# Shaping a Two-Helix Minibinder to a Polymerase Beta Nucleotidyltransferase Domain

## The two chains and where they meet

The target is a polymerase beta nucleotidyltransferase domain-containing protein. The binder is a minibinder of 64 residues that presents two helices to it.

Target sequence: MISEKDKEIIIKYSKKYNVSSVILFGSSTRNDRESNDIDIGVKGIEPGLFFDFYAELYKNLSKPVDLIDLSKKSLFSKLVEKRGIRIYGCSCYR

Starting binder sequence: SMSPKELAETKVKHAAAKKAFDAALELWYDNKDKVSYAEAQRLYDEVERLSEKITEYYAKIFMN

This is the structural model for those sequences.
Amino acid sequence: MISEKDKEIIIKYSKKYNVSSVILFGSSTRNDRESNDIDIGVKGIEPGLFFDFYAELYKNLSKPVDLIDLSKKSLFSKLVEKRGIRIYGCSCYR
Amino acid sequence: SMSPKELAETKVKHAAAKKAFDAALELWYDNKDKVSYAEAQRLYDEVERLSEKITEYYAKIFMN
Repeated sequence: MISEKDKEIIIKYSKKYNVSSVILFGSSTRNDRESNDIDIGVKGIEPGLFFDFYAELYKNLSKPVDLIDLSKKSLFSKLVEKRGIRIYGCSCYR
Repeated sequence: SMSPKELAETKVKHAAAKKAFDAALELWYDNKDKVSYAEAQRLYDEVERLSEKITEYYAKIFMN
């Protein structure tokens, strides 16, 4: 479960960094428990900007953030894309 | 396959790696001259490696 304030912050920086989509995953997607971390996957970010984007989220979100780049194909990335909740961007074309 | 004890140990290693990466990310935010891109990438890759091991453990439980 993620606050509306934290969601707004994620959307703000997603626009600033021109990312294609952002997916919430892990315990942050659960409605029946509190999460200690905010787990986010990002798609379509310029590689040289990944740590800049990560740092903005790190400094501005209310909880520790775990950010992954979904352009890297792994079992983890596939599960995040399959089971996560899209909070920014379009899933029309992969 | 990894045992429950080995999973717990991997989670401890993951927490330590995350702490190291977060410290580098803090320096990146404040003063990029203190952390190179390559060093930030190396620390991030270790976090990701350990995350993948943990994910593989749980994926076997839920995908079978």

Every structure described here is modelled, and whether a change helps or hurts binding is also a computed prediction that no experiment has checked.

The site centers on a target helix carrying Phe50, Phe51, Tyr54, Ala55 and Tyr58, a greasy and aromatic surface with charged Asp52, Glu56 and Lys59 among it. Beside it lies a stretch containing Val65, Asp66 and Leu67, and farther along sits Phe76. In the starting model, the binder's first helix covers much of the target helix with Phe21, Leu25, Trp28 and Tyr29, while Lys18 pairs with target Asp66. The second helix adds Tyr37, Ala40, Gln41 and Tyr44 against target Phe51, and Thr55 near target Phe76.

Each variant below is built on the parent, meaning the best design so far, and is ranked against it by predicted binding. A mutation is written as old residue, position, new residue. Before reading each outcome, try to guess it from the chemistry.

## Leu25 and its neighbors on the first helix

The first variant is L25N. In the parent, binder Leu25 sits in the middle of the first helix and packs against target Tyr54, Ala55 and Tyr58. The variant ranks lower, so the parent is kept. Asn25 makes only faint contact with target Phe51, Tyr54 and Ala55, and nearby Trp28 exchanges its hydrogen bond to target Asp52 for packing. A likely reason is that a polar amide is a poor partner for this greasy surface.

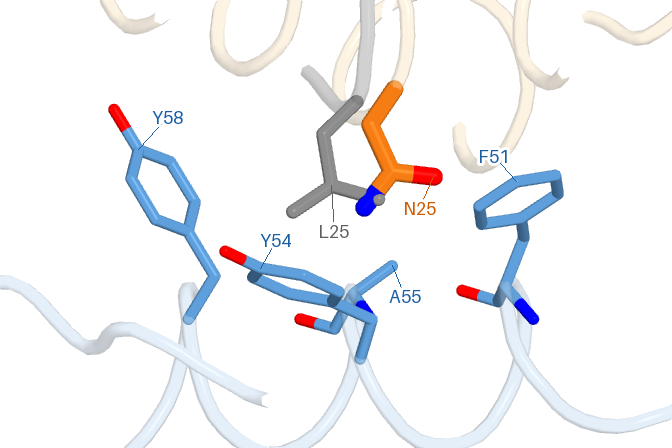
L25N, with the old side chain in gray, the new one in orange and target residues Phe51, Tyr54, Ala55 and Tyr58 in blue. Only one of the repeated predictions is pictured each time, with dashes for its possible hydrogen bonds; the text counts only contacts that most of the models share.

The next variant combines D22Y + E26F + Y44D. On the first helix, Asp22 packs on target Tyr58, and Glu26 packs there too while forming a salt bridge with target Lys59. On the second helix, Tyr44 packs on target Phe50, Phe51 and Tyr54 and hydrogen-bonds to the backbone of Leu67. Together the three mutations rank far lower, and the parent stays. Tyr22 does gain contacts with target Pro64 and Val65, including a hydrogen bond to the backbone of Val65, but Phe26 finds no steady partner and Asp44 keeps only target Phe51. Lost polar contacts may contribute, though the trio cannot say which mutation matters most.

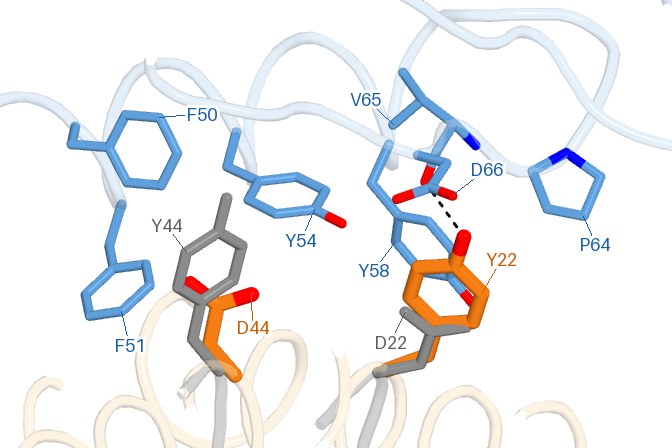
D22Y and Y44D, shown with target residues Phe50, Phe51, Tyr54, Tyr58, Pro64, Val65 and Asp66.

## Between the second helix and the first

E52D shortens an acidic side chain on the second helix. Glu52 lies at the edge of the interface, in slight contact with target Ser74 and Phe76. This variant ranks level with the parent, which is not replaced. Asp52 of the binder makes the same slight contacts, as might be expected when the charge is kept and little was touching to begin with.

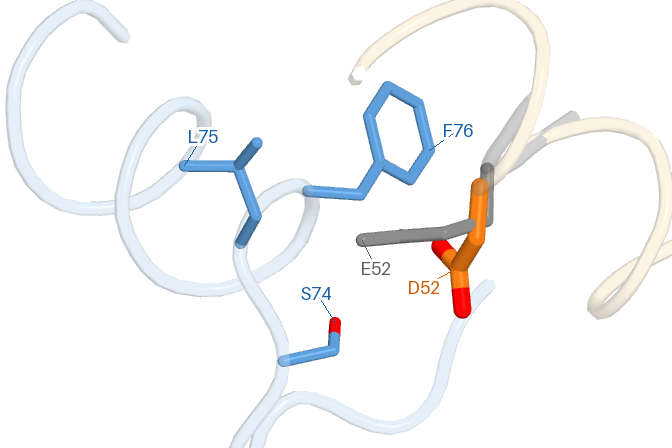
E52D, shown with target residues Ser74, Leu75 and Phe76.

L25F returns to the center of the first helix, where Leu25 packs on target Tyr54, Ala55 and Tyr58. The mutation keeps the position hydrophobic but makes it larger and aromatic. It ranks lower, and Leu25 remains. Phe25 of the binder holds all of the old contacts and adds target Phe51. Its neighbors fare less well: Lys18 loses its hydrogen bond to the backbone of Val65, Asp22 its packing on Tyr58, and Glu26 its salt bridge with Lys59. New contacts with target Leu75 appear on the second helix. The bulkier ring perhaps costs more around it than it gains.

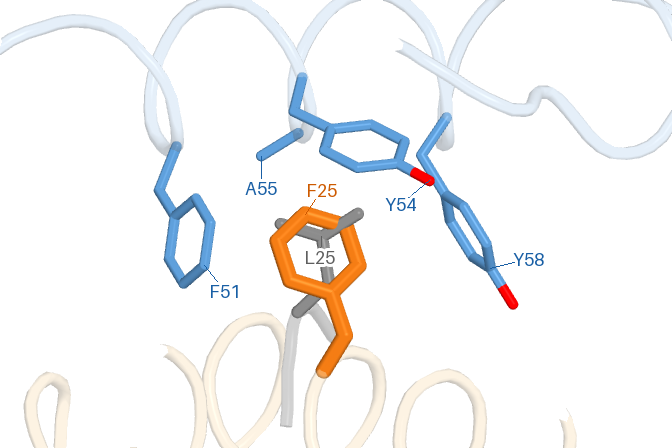
L25F, shown with target residues Phe51, Tyr54, Ala55 and Tyr58.

The next variant is K18W + F21M + E56V. Lys18, near the start of the interface on the first helix, packs on target Asp66, forms a salt bridge with it and hydrogen-bonds to the backbone of Val65. Phe21 packs on target Phe51 and Tyr54, while Glu56 on the second helix has no steady contact. The combination ranks far lower and is set aside. The model cannot place the new side chains reliably, so there are no contacts to explain the drop. Losing the positive charge opposite Asp66 is a plausible factor, but the three mutations are not separated.

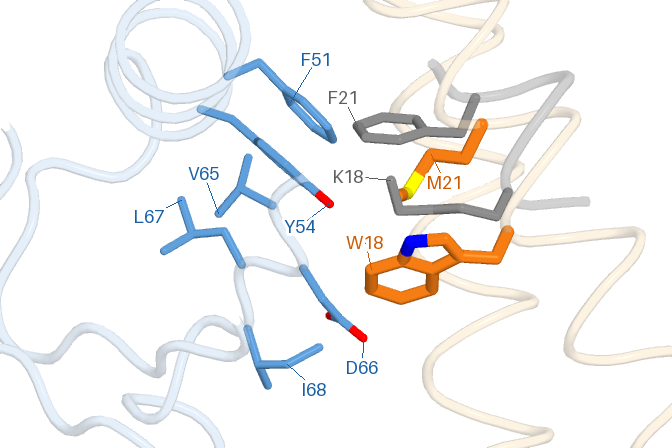
K18W and F21M, shown with target residues Phe51, Tyr54, Val65, Asp66, Leu67 and Ile68.

## Polar and charged positions on both helices

Y37H + Y44E + E48K changes three positions along the second helix. Tyr37 packs on target Phe51; Tyr44 packs on target Phe50, Phe51 and Tyr54 and hydrogen-bonds to the backbone of Leu67; Glu48 forms a salt bridge with target Lys72. The variant ranks about even with the parent, which carries on unchanged. His37 still packs on target Phe51, and Glu44 keeps Phe50 and Phe51, but Lys48 has no steady contact. The packing that survives may be enough to offset the lost polar contacts, at least for the three taken together.

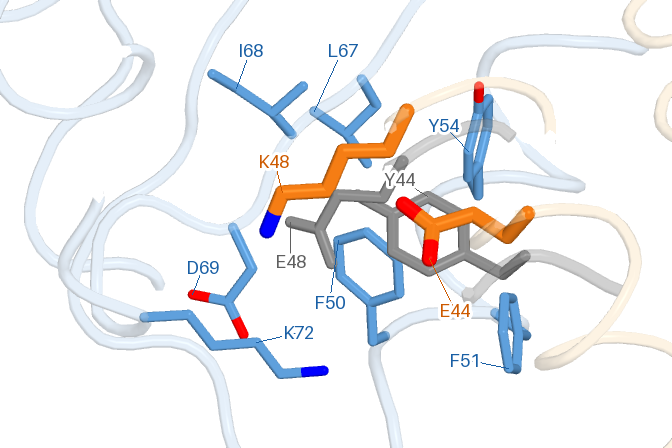
Y44E and E48K, shown with target residues Phe50, Phe51, Tyr54, Leu67, Ile68, Asp69 and Lys72.

K18D tests the lysine position alone. As before, Lys18 forms a salt bridge with target Asp66 and a hydrogen bond to the backbone of Val65. The variant ranks lower, leaving Lys18 in place. Asp18 now sits close to target Asp66, so two negative charges face each other where there had been an attraction. That repulsion is the probable cause.

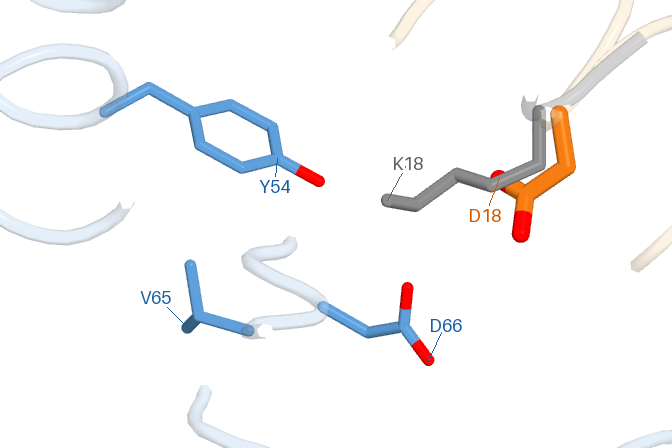
K18D, shown with target residues Tyr54, Val65 and Asp66.

F21N replaces an aromatic ring with a small amide. Phe21 packs on target Phe51 and Tyr54 from the first helix. The result is no clear change in rank, and the parent keeps its phenylalanine. Asn21 forms a hydrogen bond to target Tyr54, which may make up for the packing that is lost.

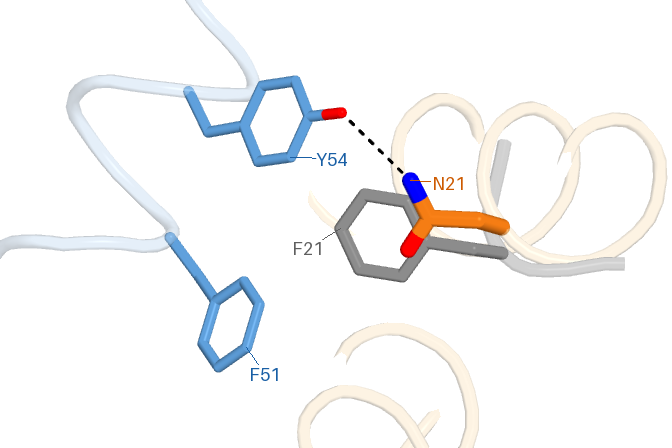
F21N, shown with target residues Phe51 and Tyr54.

## Ser51 and Glu52 on the second helix

E52F puts a large aromatic residue where Glu52 lightly meets target Ser74 and Phe76. Its rank matches the parent's, so Glu52 stays. Phe52 now packs properly on target Phe76, yet the prediction shows no benefit, and the contacts do not reveal why.

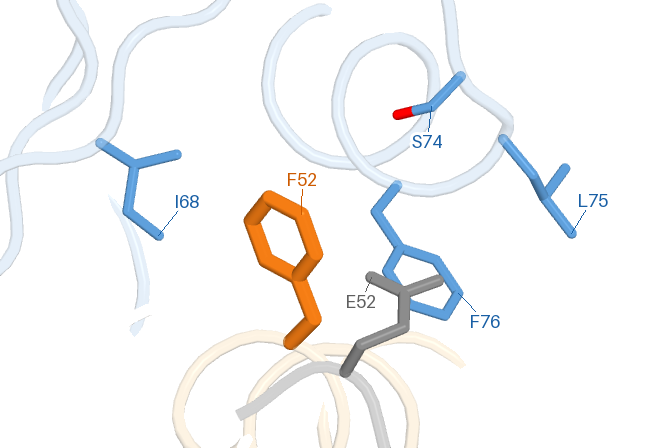
E52F, shown with target residues Ile68, Ser74, Leu75 and Phe76.

S51F alters the adjacent residue. Ser51 has no steady contact with the target. This variant ranks higher and becomes the new parent, so Phe51 of the binder is carried forward. It packs on target Phe25, Asp39, Asp66, Ile68 and Phe76. A large hydrophobic ring probably gains here by covering greasy target residues that the small, polar serine left alone.

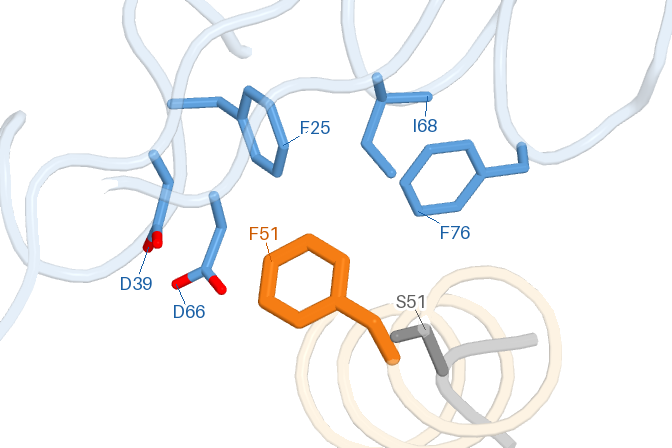
S51F, shown with target residues Phe25, Asp39, Asp66, Ile68 and Phe76.

## The target-facing side of the first helix

On the new parent comes K18E + Y29A + M63V. Lys18 keeps its salt bridge with target Asp66 and its hydrogen bond to the backbone of Val65. Tyr29, farther along the first helix, packs on target Ala55 and Lys59, and Met63, near the end of the second, packs on target Leu79. The variant ranks far lower and is not kept. None of the new side chains can be placed with confidence. Reversing the charge opposite Asp66 is likely to hurt, but the share owed to each mutation is unknown.

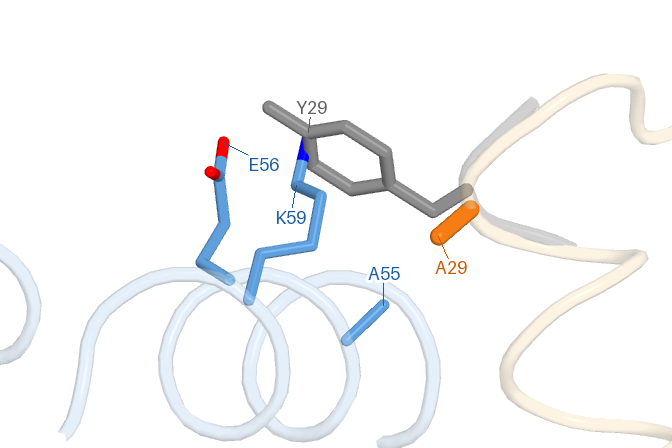
Y29A, shown with target residues Ala55, Glu56 and Lys59.

E26F now appears alone. In this parent, Glu26 packs on target Tyr58 and hydrogen-bonds to it. The variant ranks lower, and Glu26 is retained. Phe26 packs on target Tyr58 and Lys59, but Lys32 loses its salt bridge with target Asp52, and Trp28 gives up its hydrogen bond to the same residue for packing. Phenylalanine has no polar group to replace the glutamate's hydrogen bond, which may explain part of the fall.

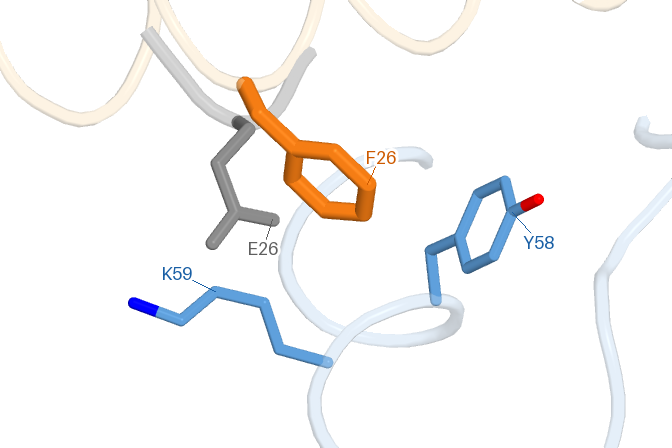
E26F, shown with target residues Tyr58 and Lys59.

F21W + L25I + Y37Q makes three fairly gentle substitutions. Phe21 packs on target Phe51 and Tyr54, Leu25 on Tyr54, Ala55 and Tyr58, and Tyr37 on Phe51. The variant and the parent rank about equally, and the parent is retained. Trp21 keeps the old packing and adds a hydrogen bond to target Tyr54, Ile25 also reaches target Phe51, and Gln37 still packs there, although Lys32 loses its salt bridge with Asp52. Similar size and greasiness at positions 21 and 25 may account for the small effect.

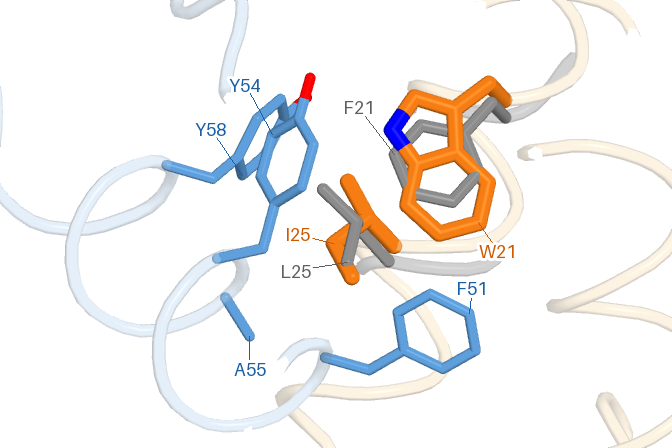
F21W and L25I, shown with target residues Phe51, Tyr54, Ala55 and Tyr58.

Y29F removes just one hydroxyl group. Tyr29 packs on target Ala55 and Lys59. The variant ranks far lower, so Tyr29 stays for now. Phe29 packs on the same two target residues, and the contacts offer no explanation for so large a drop.

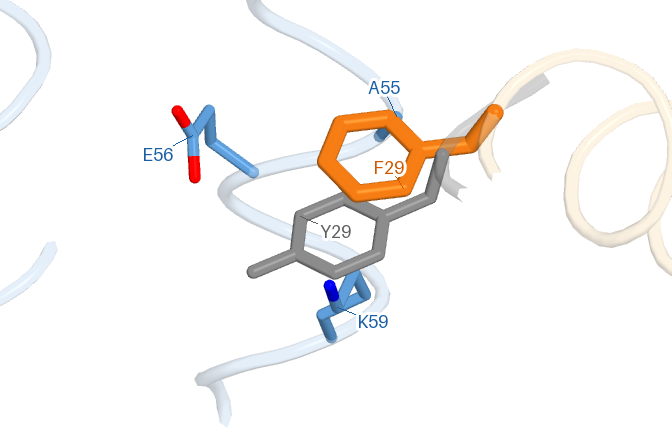
Y29F, shown with target residues Ala55, Glu56 and Lys59.

## Asp45, then both helices together

D45N neutralizes an acid on the second helix. Asp45 has no steady contact with the target. The variant ranks the same as the parent, which stands. Asn45 has no steady contact either, consistent with a position that plays little direct part in the interface.

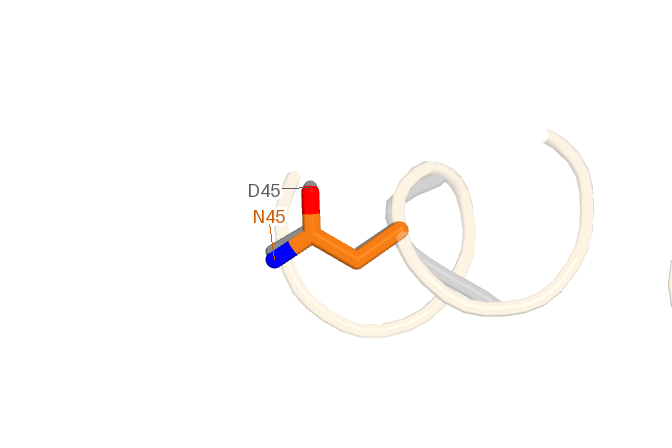
D45N, at a position with no target residue close enough to be drawn.

M2L + Y29F + I54R reaches across the binder. Met2, in the loop before the first helix, and Ile54, on the second helix, have no steady target contact, while Tyr29 packs on target Ala55 and Lys59. The variant ranks far higher. All three mutations are carried forward alongside S51F, making a new parent.

The binder shifts on the target. Arg54 forms a salt bridge with target Asp66 and hydrogen-bonds to the backbone of Leu67. Phe29 now also packs on target Asp52 and Glu56, and Asp30 gains a salt bridge with Lys59. Leu25 exchanges target Tyr58 for Phe51, and Tyr37 releases Phe51. Leu2 still touches nothing. Pairing the positive arginine with Asp66 is an attractive explanation, but the mutations arrive together, and Y29F had ranked far lower alone in the earlier parent.

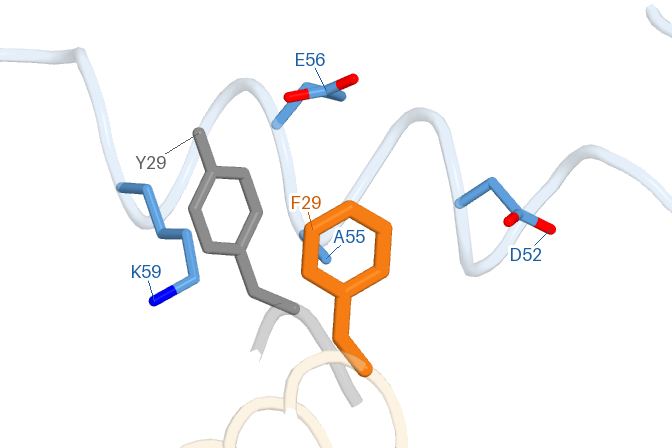
Y29F within M2L + Y29F + I54R, shown with target residues Asp52, Ala55, Glu56 and Lys59.

## Toward the end of the second helix

A38E + R49K + Y58L leads down the second helix. Ala38 and Arg49 have no steady target contact, whereas Tyr58 packs on target Phe25 and Phe76 and hydrogen-bonds to Asp39. The variant ranks far lower, and the parent is kept. Glu38 and Lys49 remain without steady contacts, and Leu58 loses all of tyrosine's. The binder shifts again, and Phe29 no longer packs on target Asp52. Leucine lacks both the ring and the hydroxyl, a likely contributor, though the other two mutations are not ruled out.

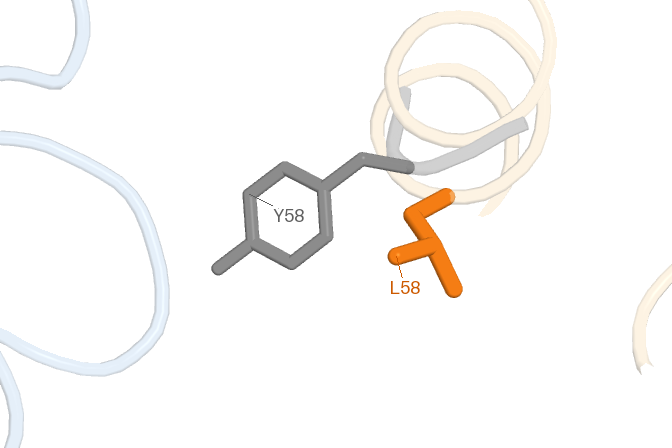
Y58L, with the old binder laid onto the new pose and no target residue close enough to be drawn.

R54I + A59K + F62Y targets the same region. Arg54 holds target Asp66 and the backbone of Leu67, Ala59 packs on target Phe76, and Phe62 packs on target Phe25, Phe76, Leu79 and Val80. The variant ranks far lower, and the parent is retained. The new side chains have no reliable placement. Losing the arginine's charge may matter, as may putting a charged lysine beside Phe76, but the trio leaves the cause open.

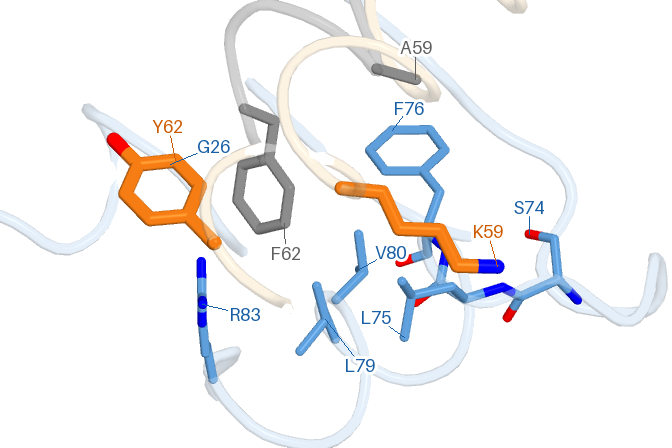
A59K and F62Y, with the variant laid onto the earlier design's pose and target residues Gly26, Ser74, Leu75, Phe76, Leu79, Val80 and Arg83 drawn.

## The best design

The best design overall combines S51F with M2L + Y29F + I54R, and it ranks far higher than the starting binder in predicted binding. In its modelled pose, Phe51 of the binder packs on target Phe50, Phe51 and Tyr54.

Best binder sequence: SLSPKELAETKVKHAAAKKAFDAALELWFDNKDKVSYAEAQRLYDEVERLFEKRTEYYAKIFMN

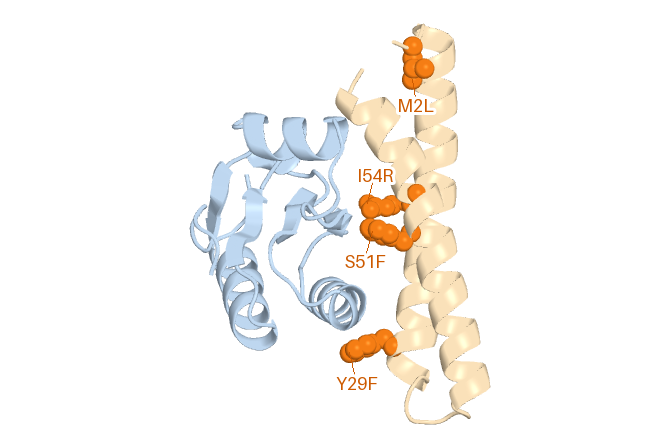
The whole complex, with the target in pale blue, the binder in pale orange and the side chains that differ from the start as orange spheres.

## What this target wants from a binder

The predictions favor a positive charge facing target Asp66. Lys18 supplies one: aspartate there ranks lower by itself, and the variants carrying tryptophan or glutamate there also fall, though in company. Arg54 appears to supply a second, with its separate contribution still unproven.

Against the target helix, they favor a medium-sized aliphatic residue at position 25. Leucine serves well and isoleucine seems tolerated, while asparagine and phenylalanine both rank lower. Glutamate suits position 26, near target Tyr58 and Lys59, better than phenylalanine does. Position 29 depends on its surroundings: phenylalanine ranks far lower alone, yet belongs to the best design.

On the second helix, a large aromatic residue is favored at position 51. Tyr58, Ala59 and Phe62 cover the surface around target Phe25 and Phe76 and look worth keeping, although they have been changed only in groups.

Other positions are more forgiving. Position 21 accepts asparagine, position 52 accepts aspartate or phenylalanine, and position 45 accepts asparagine, all with little change. Position 37 also seems flexible within combinations.

What the predictions advise against is an acid facing Asp66, a polar amide at position 25, and the assumption that extra contact always helps. L25F and E26F both gain packing and still rank lower.